Student: The target is a PRC-barrel domain-containing protein.

Its sequence is: MAVEVETRPHQLIASDRVEGTAVRRANGDMIGHIERLMIDKISGKVSYAVLSFGGFLGIGTNLIPLPWGRLHYNPTFEAYELDIEDEELKRAPSFRADKDFDWGDRSQEVELHRFYGVPPYWGGF

The starting minibinder is: SIEEEIRRIREEAKRRVARARSFEDLEEVFEDAERIIKAYRKDPRIPQHLKDLVQILYVQIHRNIYRRYKLLRAIELALR

Co-folded model of the target and the binder:
């Protein structure tokens, strides 16, 4: 009984516990952390994780919206892993942490989906 | 022992984070931790389970740094 429970990862995490969770490369190098989630308020699905990258530890200066599917949770290390080349990460659409990002501006989301090659989650316009 | 040394590194990092009064203090803790972890990762004399332990502690140190950073940031914004 307990053995089967120990081999299954927990499927749920509280949203406030996702904040501050480390994002690493598979080799253990720290990229940054999750700053927040962008949840579609109609469907309840997570559309993006906002990665804090740049500065020391990825704390403070640059925010990178990532489609949720680019992150893979590693339960051994209790961290997310992101497989992205350094040059791609430097070119990723980003915004500064001290500015408000206009999530109502669909053109910015279109550019984001184009960069990552991910179909829009909204209608087929 | 190596395990005792790893525990000591974690406890020292926790104390330094709790005392941090600036973003620069936190950067020093992170840089020291990163240096130590990279050394352990490439040392063939260290068993894999201890390398895994070091990586788990590294993630825990990062979370502690993040929480302290948010506190210092909140204080800074409140004083403006």
């Amino acid at each position: 009984m307990a053995v089967e429970v120990e081999t299954r990862p927990h499927q749920l995490i509280a949203s406030d516990r996702v904040e501050g969770t480390a994002v690493r490369r598979a080799n253990g190098d720290m990229i940054g952390h999750i700053e927040r989630l962008m949840i579609d308020k109609i469907s309840g699905k997570v559309s993006y994780a906002v990665l804090s990258f740049g500065g020391f530890l990825g704390i403070g200066t640059n925010l990178i919206p990532l489609p949720w599917g680019r992150l893979h949770y590693n339960p051994t290390f209790e961290a997310y892993e992101l497989d992205i080349e350094d040059e791609e990460l430097k070119r990723a659409p980003s915004f500064r942490a001290d500015k408000d990002f206009d999530w109502g501006d669909r053109s910015q989301e279109v550019e984001l989906h184009r960069f990552y090659g991910v179909p829009p989650y909204w209608g087929g316009f | 022992s190596i395990e005792e040394e790893i525990r000591r590194i974690r406890e020292e990092a926790k104390r330094r984070v709790a005392r941090a009064r600036s973003f620069e203090d936190l950067e020093e803790v992170f840089e020291d931790a990163e240096r130590i972890i990279k050394a352990y990762r490439k040392d063939p004399r260290i068993p894999q389970h201890l390398k895994d332990l070091v990586q788990i502690l590294y993630v825990q140190i990062h979370r502690n740094i993040y929480r302290r950073y948010k506190l210092l940031r909140a204080i800074e914004l409140a004083l403006r």

Tutor: All the structures and binding outcomes we discuss are computed predictions, not measurements.

Student: The first step is H62S in the binder. What happens?

Tutor: Predicted affinity decreases sharply. H62, on helix 3, nestles among the target's A22, M30, H33 and L57, and with serine the binder has no reliable placement. In this design, the ring may fill space that a small side chain cannot. The starting sequence remains the parent, the best design so far, on which the next step builds.

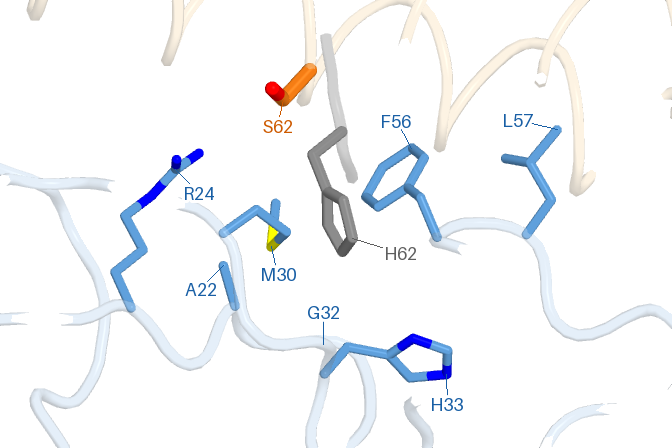
H62S, with the old side chain gray, the new one orange and target residues, including A22, M30, H33 and L57, blue. Throughout, dashed lines are the polar contacts of just the one model drawn; a bond that most other predictions lack is treated as absent in the text.

Student: What about F30Y, on helix 2?

Tutor: It is predicted to be tolerated, with no gain, so the parent stays. Phenylalanine rests against target L57, while tyrosine meets neighbouring F56. Binder L26 and I65 lose their contacts with that hydrophobic loop, so the packing rearranges without an evident benefit.

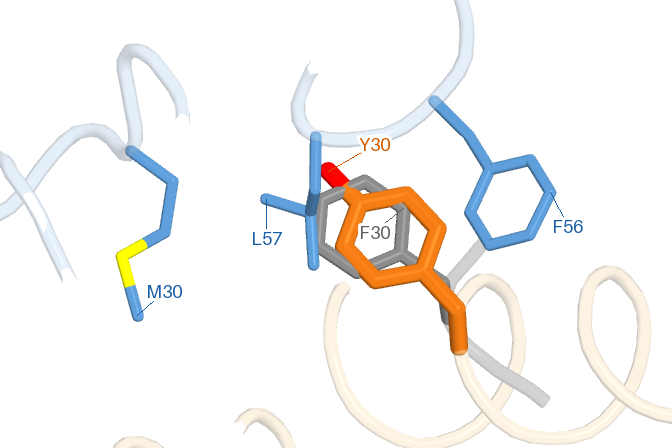
F30Y beside target M30, F56 and L57.

Student: How does F23L+R63S+K70H fare?

Tutor: It is predicted to bind worse and is dropped. Binder L23 sits more firmly against target F56, and H70 grazes target E35. However, R63S trades a hydrogen bond to target T21 for one to the G20 backbone, and binder V59 leaves target A79. The losses may outweigh the gains, but no single replacement can be blamed.

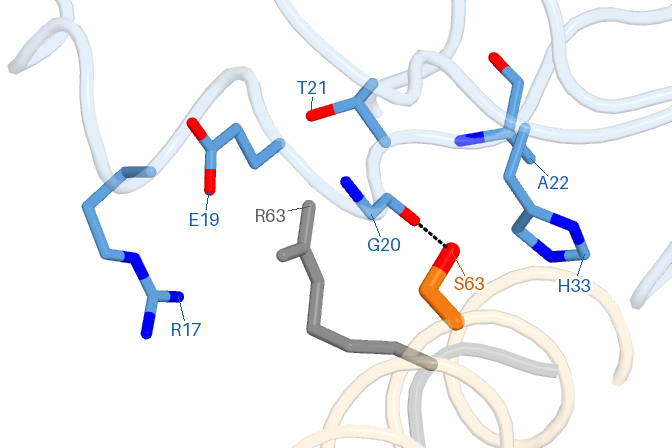
R63S near target R17, G20 and T21.

Student: And Q60R?

Tutor: Predicted affinity is essentially unchanged. Q60, on helix 3, has no lasting partner, whereas arginine forms a salt bridge with target E78. Such a pair can cost about as much in lost hydration and mobility as it returns, which may be the case here. The parent keeps Q60.

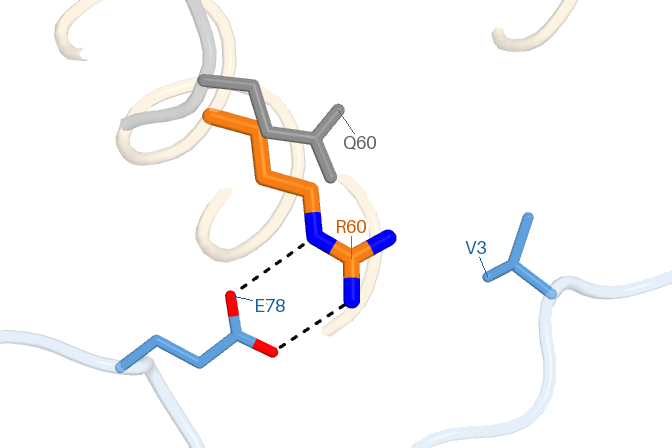
Q60R with target V3 and E78.

Student: What does Q55E+V59S+R67L do?

Tutor: Predicted affinity increases greatly, and this becomes the parent. All three lie on helix 3. Binder Q55 hydrogen-bonds to target R24; glutamate makes a salt bridge there and still leans on target F77. V59S exchanges a hydrophobic contact with target A79 for hydrogen bonds to R24 and the F77 backbone. Position 67 has no steady contact before or after. Better polar pairing around R24 plausibly outweighs the contacts that binder D52 and I56 lose with F77, though this step cannot separate the replacements.

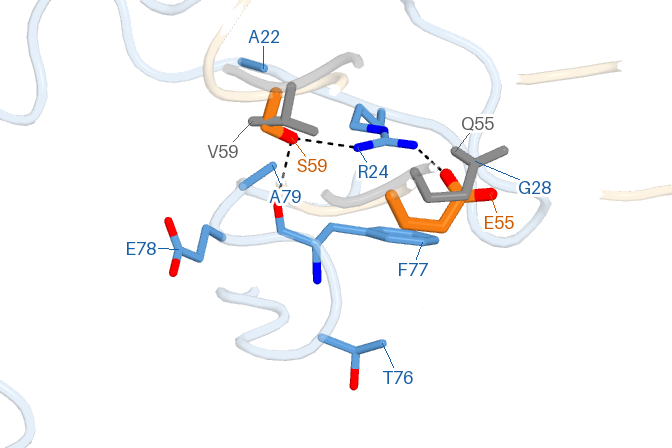
V59S and Q55E among target R24, F77 and A79.

Student: From that parent, what about E27R+K42A+E55M?

Tutor: The combination is predicted to be damaging and is set aside. Methionine lies against target R24, G28 and F77 but cannot form the salt bridge, and binder S59 loses its hydrogen bond to R24 too. On helix 2, R27 only brushes target L57, where E27 sits closer, and position 42 stays out of contact. I suspect the weakened polar network.

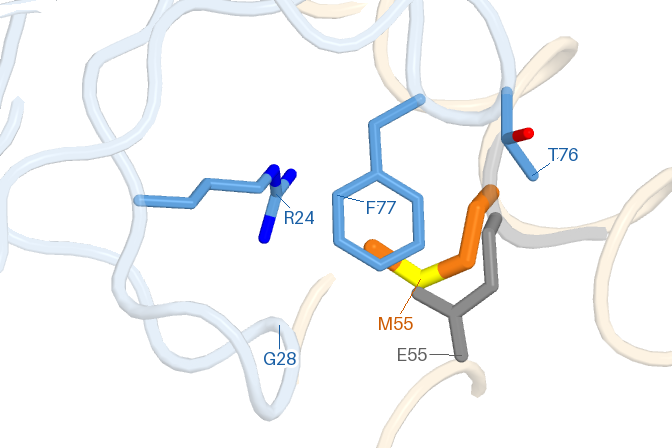
E55M beside target R24, G28 and F77.

Student: And E27R alone?

Tutor: It is predicted to bind about as well as the parent, which stays. The side chain shifts from target L57 to F56, neither of which offers a charged partner. Since reversing this charge is tolerated, E55M looks the likelier cause of the previous decrease.

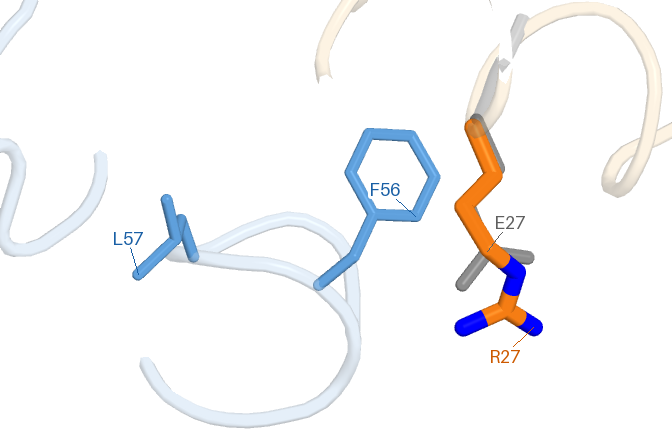
E27R next to target F56 and L57.

Student: What comes of L26V+R63K+Y69F?

Tutor: Predicted affinity holds level, and nothing is carried forward. L26V gives up a faint contact with target L57. Binder K63 keeps arginine's hydrogen bond to the target's R17 backbone but loses the one to E19. Binder F69 settles against target F56 and I59, where tyrosine only skims I59. Small gains and losses appear to cancel.

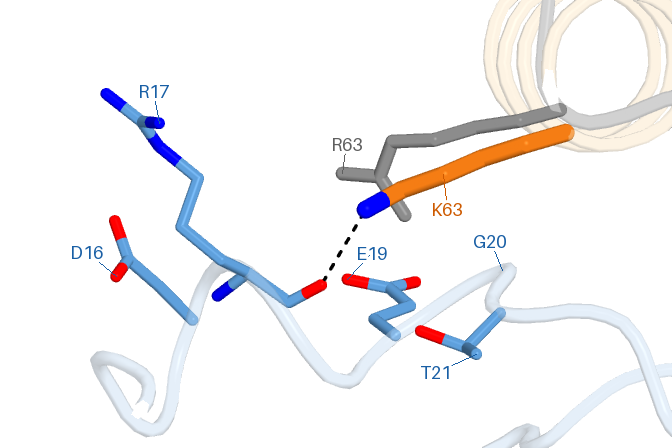
R63K near target R17, E19 and G20.

Student: How about E55D?

Tutor: It is predicted to bind worse, so E55 stays. Aspartate retains the salt bridge to target R24 and the contact with F77, so its own contacts do not explain the result. Elsewhere, binder F30 leaves target M30, and binder R41 moves its hydrogen bond from the target's G28 backbone to N27. Perhaps reaching R24 with a side chain one carbon shorter shifts the binder unfavorably.

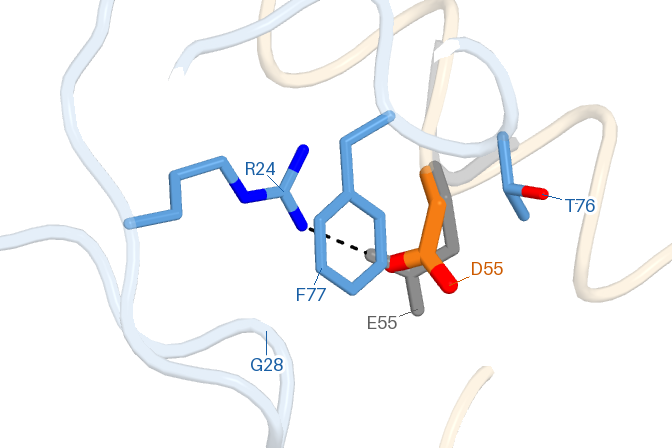
E55D with target R24, G28 and F77.

Student: What happens with E55N+Y58T+I65A?

Tutor: There is a large decrease in predicted affinity, and the parent stands. Binder N55 hydrogen-bonds to target R24 but lacks the charge for a salt bridge. Y58T keeps contact with R24 while losing target M30, and A65 scarcely reaches target F56, which isoleucine touches well. Helix 3 thus gives up charge pairing and hydrophobic bulk together, and the costs probably accumulate.

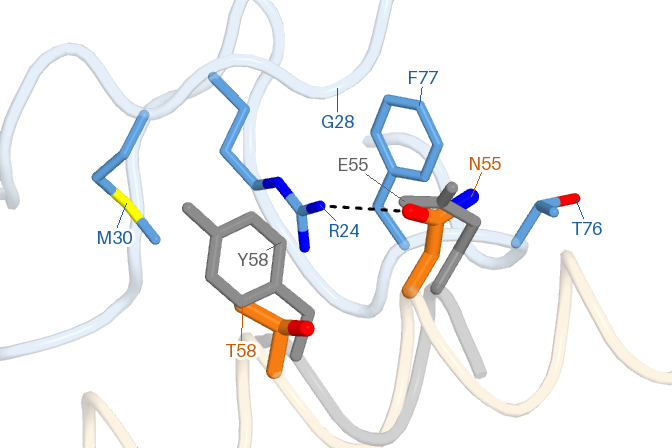
E55N and Y58T beside target R24, M30 and F77.

Student: And K14Q+L26P+S59A?

Tutor: It is predicted to be severely damaging, with no dependable bound arrangement, and is discarded. K14, on helix 1, has no steady target contact, and binder L26 only grazes target L57, but proline could distort helix 2 because it lacks a backbone hydrogen-bond donor. S59A removes the hydroxyl that links target R24 and the F77 backbone. Either effect could be responsible.

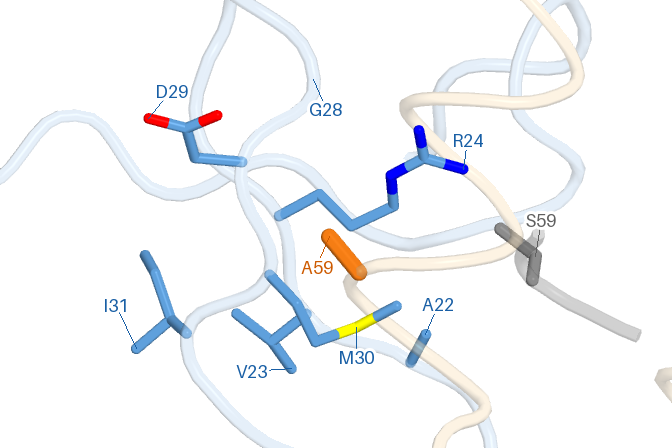
S59A laid onto the parent's pose, near target A22, R24 and M30.

Student: What about E55A+R63A+Y66I?

Tutor: This variant is predicted to bind far worse and is not kept. In the parent, E55 pairs with target R24, R63 hydrogen-bonds to the target backbone at R17 and E19, and Y66 covers target E19, G20 and H33. With all three made smaller and nonpolar, no convincing complex forms, presumably because helix 3 loses several attachment points at once.

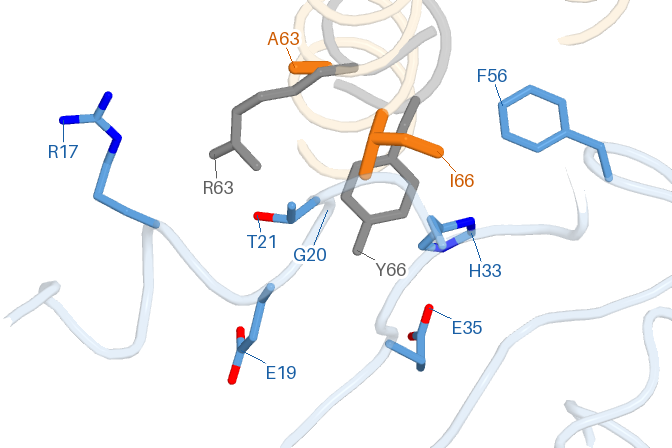
Y66I and R63A with target R17, E19, G20 and H33.

Student: How does F23N+Q60V+Y66S turn out?

Tutor: Predicted affinity decreases steeply, the binder's position becomes uncertain, and the parent is retained. Binder F23 had been touching target I59, while Q60 only brushed target E78. Serine cannot span the surface that binder Y66 covers. Losing two aromatic rings is a reasonable explanation, although their separate shares are unknown.

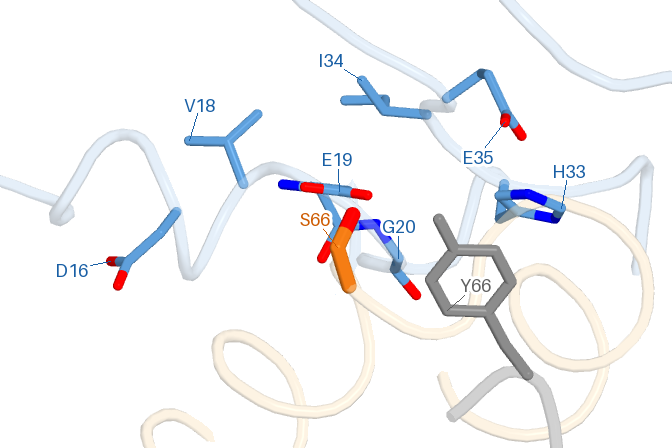
Y66S laid onto the parent's pose, near target E19, G20 and H33.

Student: What does H62K do?

Tutor: It is predicted to be highly damaging, so it is dropped. In this parent, histidine fits against target M30, G32 and H33; lysine yields no trustworthy binding geometry. A long, positively charged side chain may be hard to bury among residues that offer it no opposite charge.

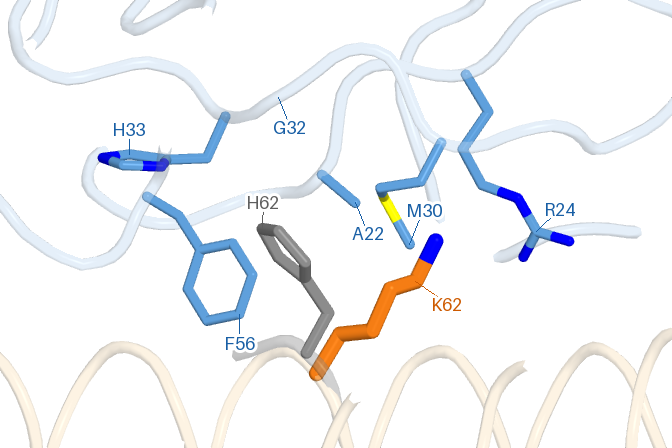
H62K laid onto the parent's pose, beside target M30, G32 and H33.

Student: And H62S on the current parent?

Tutor: Here it is predicted to be advantageous, and it becomes the new parent. Serine keeps the contact with target M30 and hydrogen-bonds to H33. Binder I56, R63 and I65 also gain contacts with target F77, G20 and L57, respectively. The same replacement is strongly unfavorable in the starting design, so its effect depends on Q55E+V59S+R67L. Possibly, once the helix is held at target R24, it can do without the ring and settle closer.

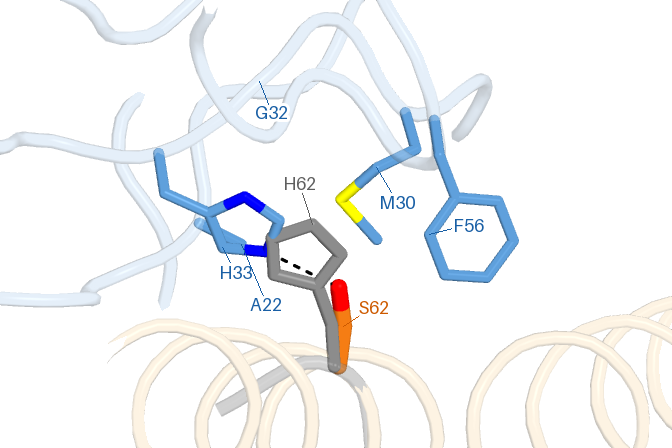
H62S among target M30, G32 and H33.

Student: Building on that, what about F30V+S62T+I65W?

Tutor: Predicted affinity decreases, and the parent stays. Binder V30 loses phenylalanine's contact with target L57. T62 still meets target M30 and hydrogen-bonds to H33, but lacks serine's backbone hydrogen bond to that residue. I65W moves from target L57 to H33, F56 and I59. Its broader coverage apparently does not make up for the other changes, or may itself disturb the fit.

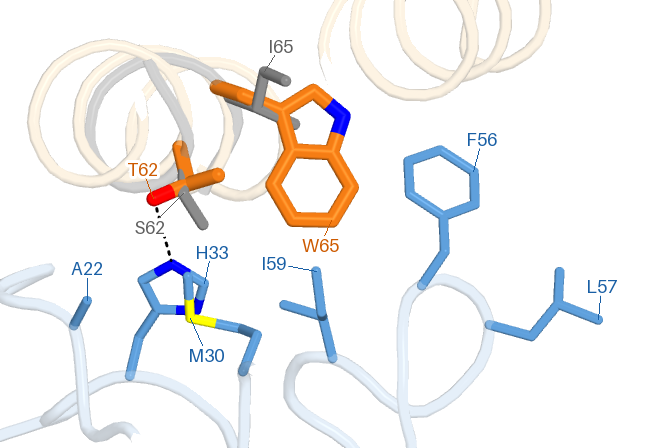
S62T and I65W with target M30, H33, F56 and I59.

Student: How does K70L fare?

Tutor: It is predicted to be tolerated, though without a gain it is not adopted. K70, on helix 3, forms a salt bridge with target E19, while leucine makes no lasting contact. As with Q60R, this charge pair seems to contribute little.

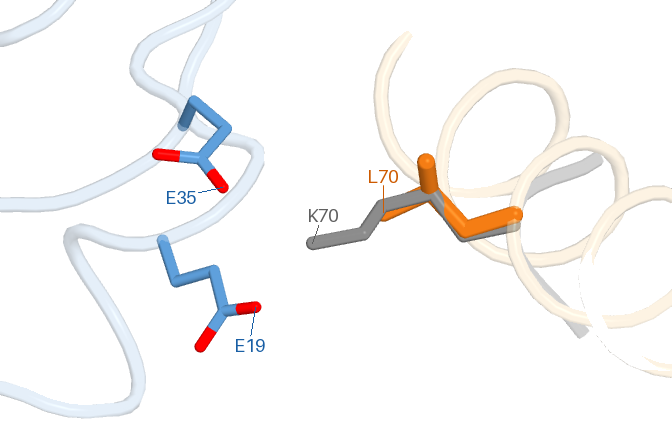
K70L near target E19 and E35.

Student: What about E27I+R41H+I65F?

Tutor: It is predicted to bind much worse, with no well-defined complex, and is rejected. In the parent, E27 touches target F56, I65 touches target L57, and R41 reaches from helix 2 to hydrogen-bond with the target's G28 backbone. Histidine may be too short for that, and phenylalanine may crowd the hydrophobic loop, but neither idea is tested alone.

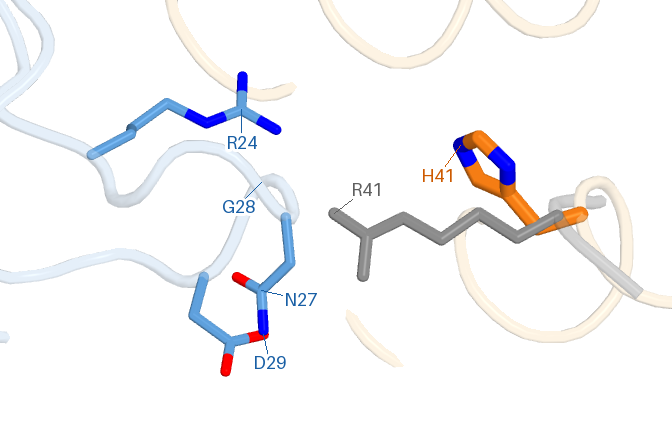
R41H laid onto the parent's pose, near target R24, N27, G28 and D29.

Student: And E55D+Y66R+Y69F?

Tutor: Predicted affinity decreases greatly, and the binder finds no reliable placement, so the parent stands. Its Y66 lies across target G20, H33, S52 and I59, and its Y69 also meets I59. E55D is already unfavorable alone on an earlier parent, whereas Y69F is tolerated in another combination. Exchanging the broad ring at 66 for a flexible, charged chain may well add to the damage.

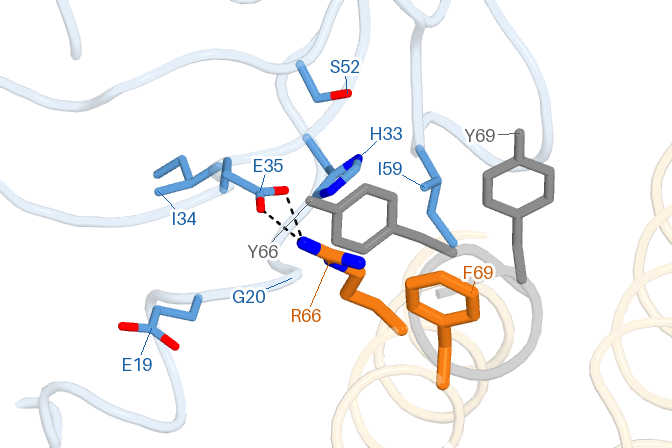
Y66R and Y69F with target G20, H33, S52 and I59.

Student: Which design is best overall?

Tutor: The one carrying Q55E+V59S+H62S+R67L, which is predicted to bind far better than the start, with a confidently modelled interface.

Its sequence is: SIEEEIRRIREEAKRRVARARSFEDLEEVFEDAERIIKAYRKDPRIPQHLKDLVEILYSQISRNIYLRYKLLRAIELALR

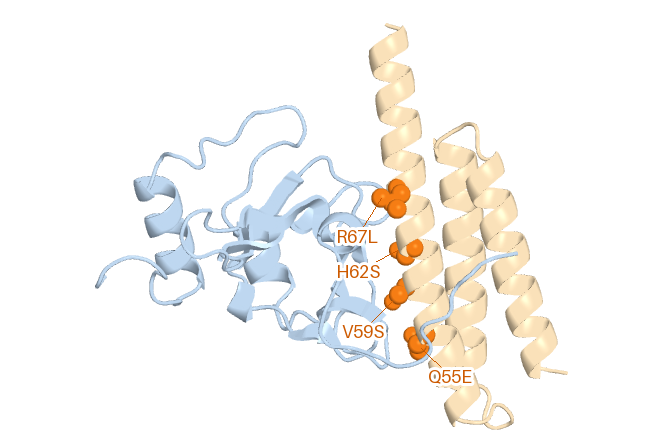
The whole final complex, with the target pale blue, the binder pale orange and the side chains of Q55E+V59S+H62S+R67L as orange spheres.

Student: So what does this target want from a binder?

Tutor: The predictions favor an interface carried by helix 3, with a polar core around target R24. Binder position 55 does best with glutamate, where length seems to matter as well as charge. Serine at 59 links R24 to the target's F77 backbone, although its benefit is never isolated. In that setting, serine at 62 is favored for bonding to target H33.

Around this core, the favored designs keep tyrosine at 58 against target M30, tyrosine at 66 over target G20 and H33, and arginines at 41 and 63 bonding to the target backbone, though lysine appears acceptable at 63. Binder F30, I65 and an aromatic residue at 69 meet the target's hydrophobic loop of F56, L57 and I59. Much of that evidence comes from combined replacements.

The predictions argue against lysine at 62, a shorter or uncharged residue at 55, and combinations that remove the interface rings or put proline in helix 2. Salt bridges from binder positions 60 and 70 offer little predicted benefit.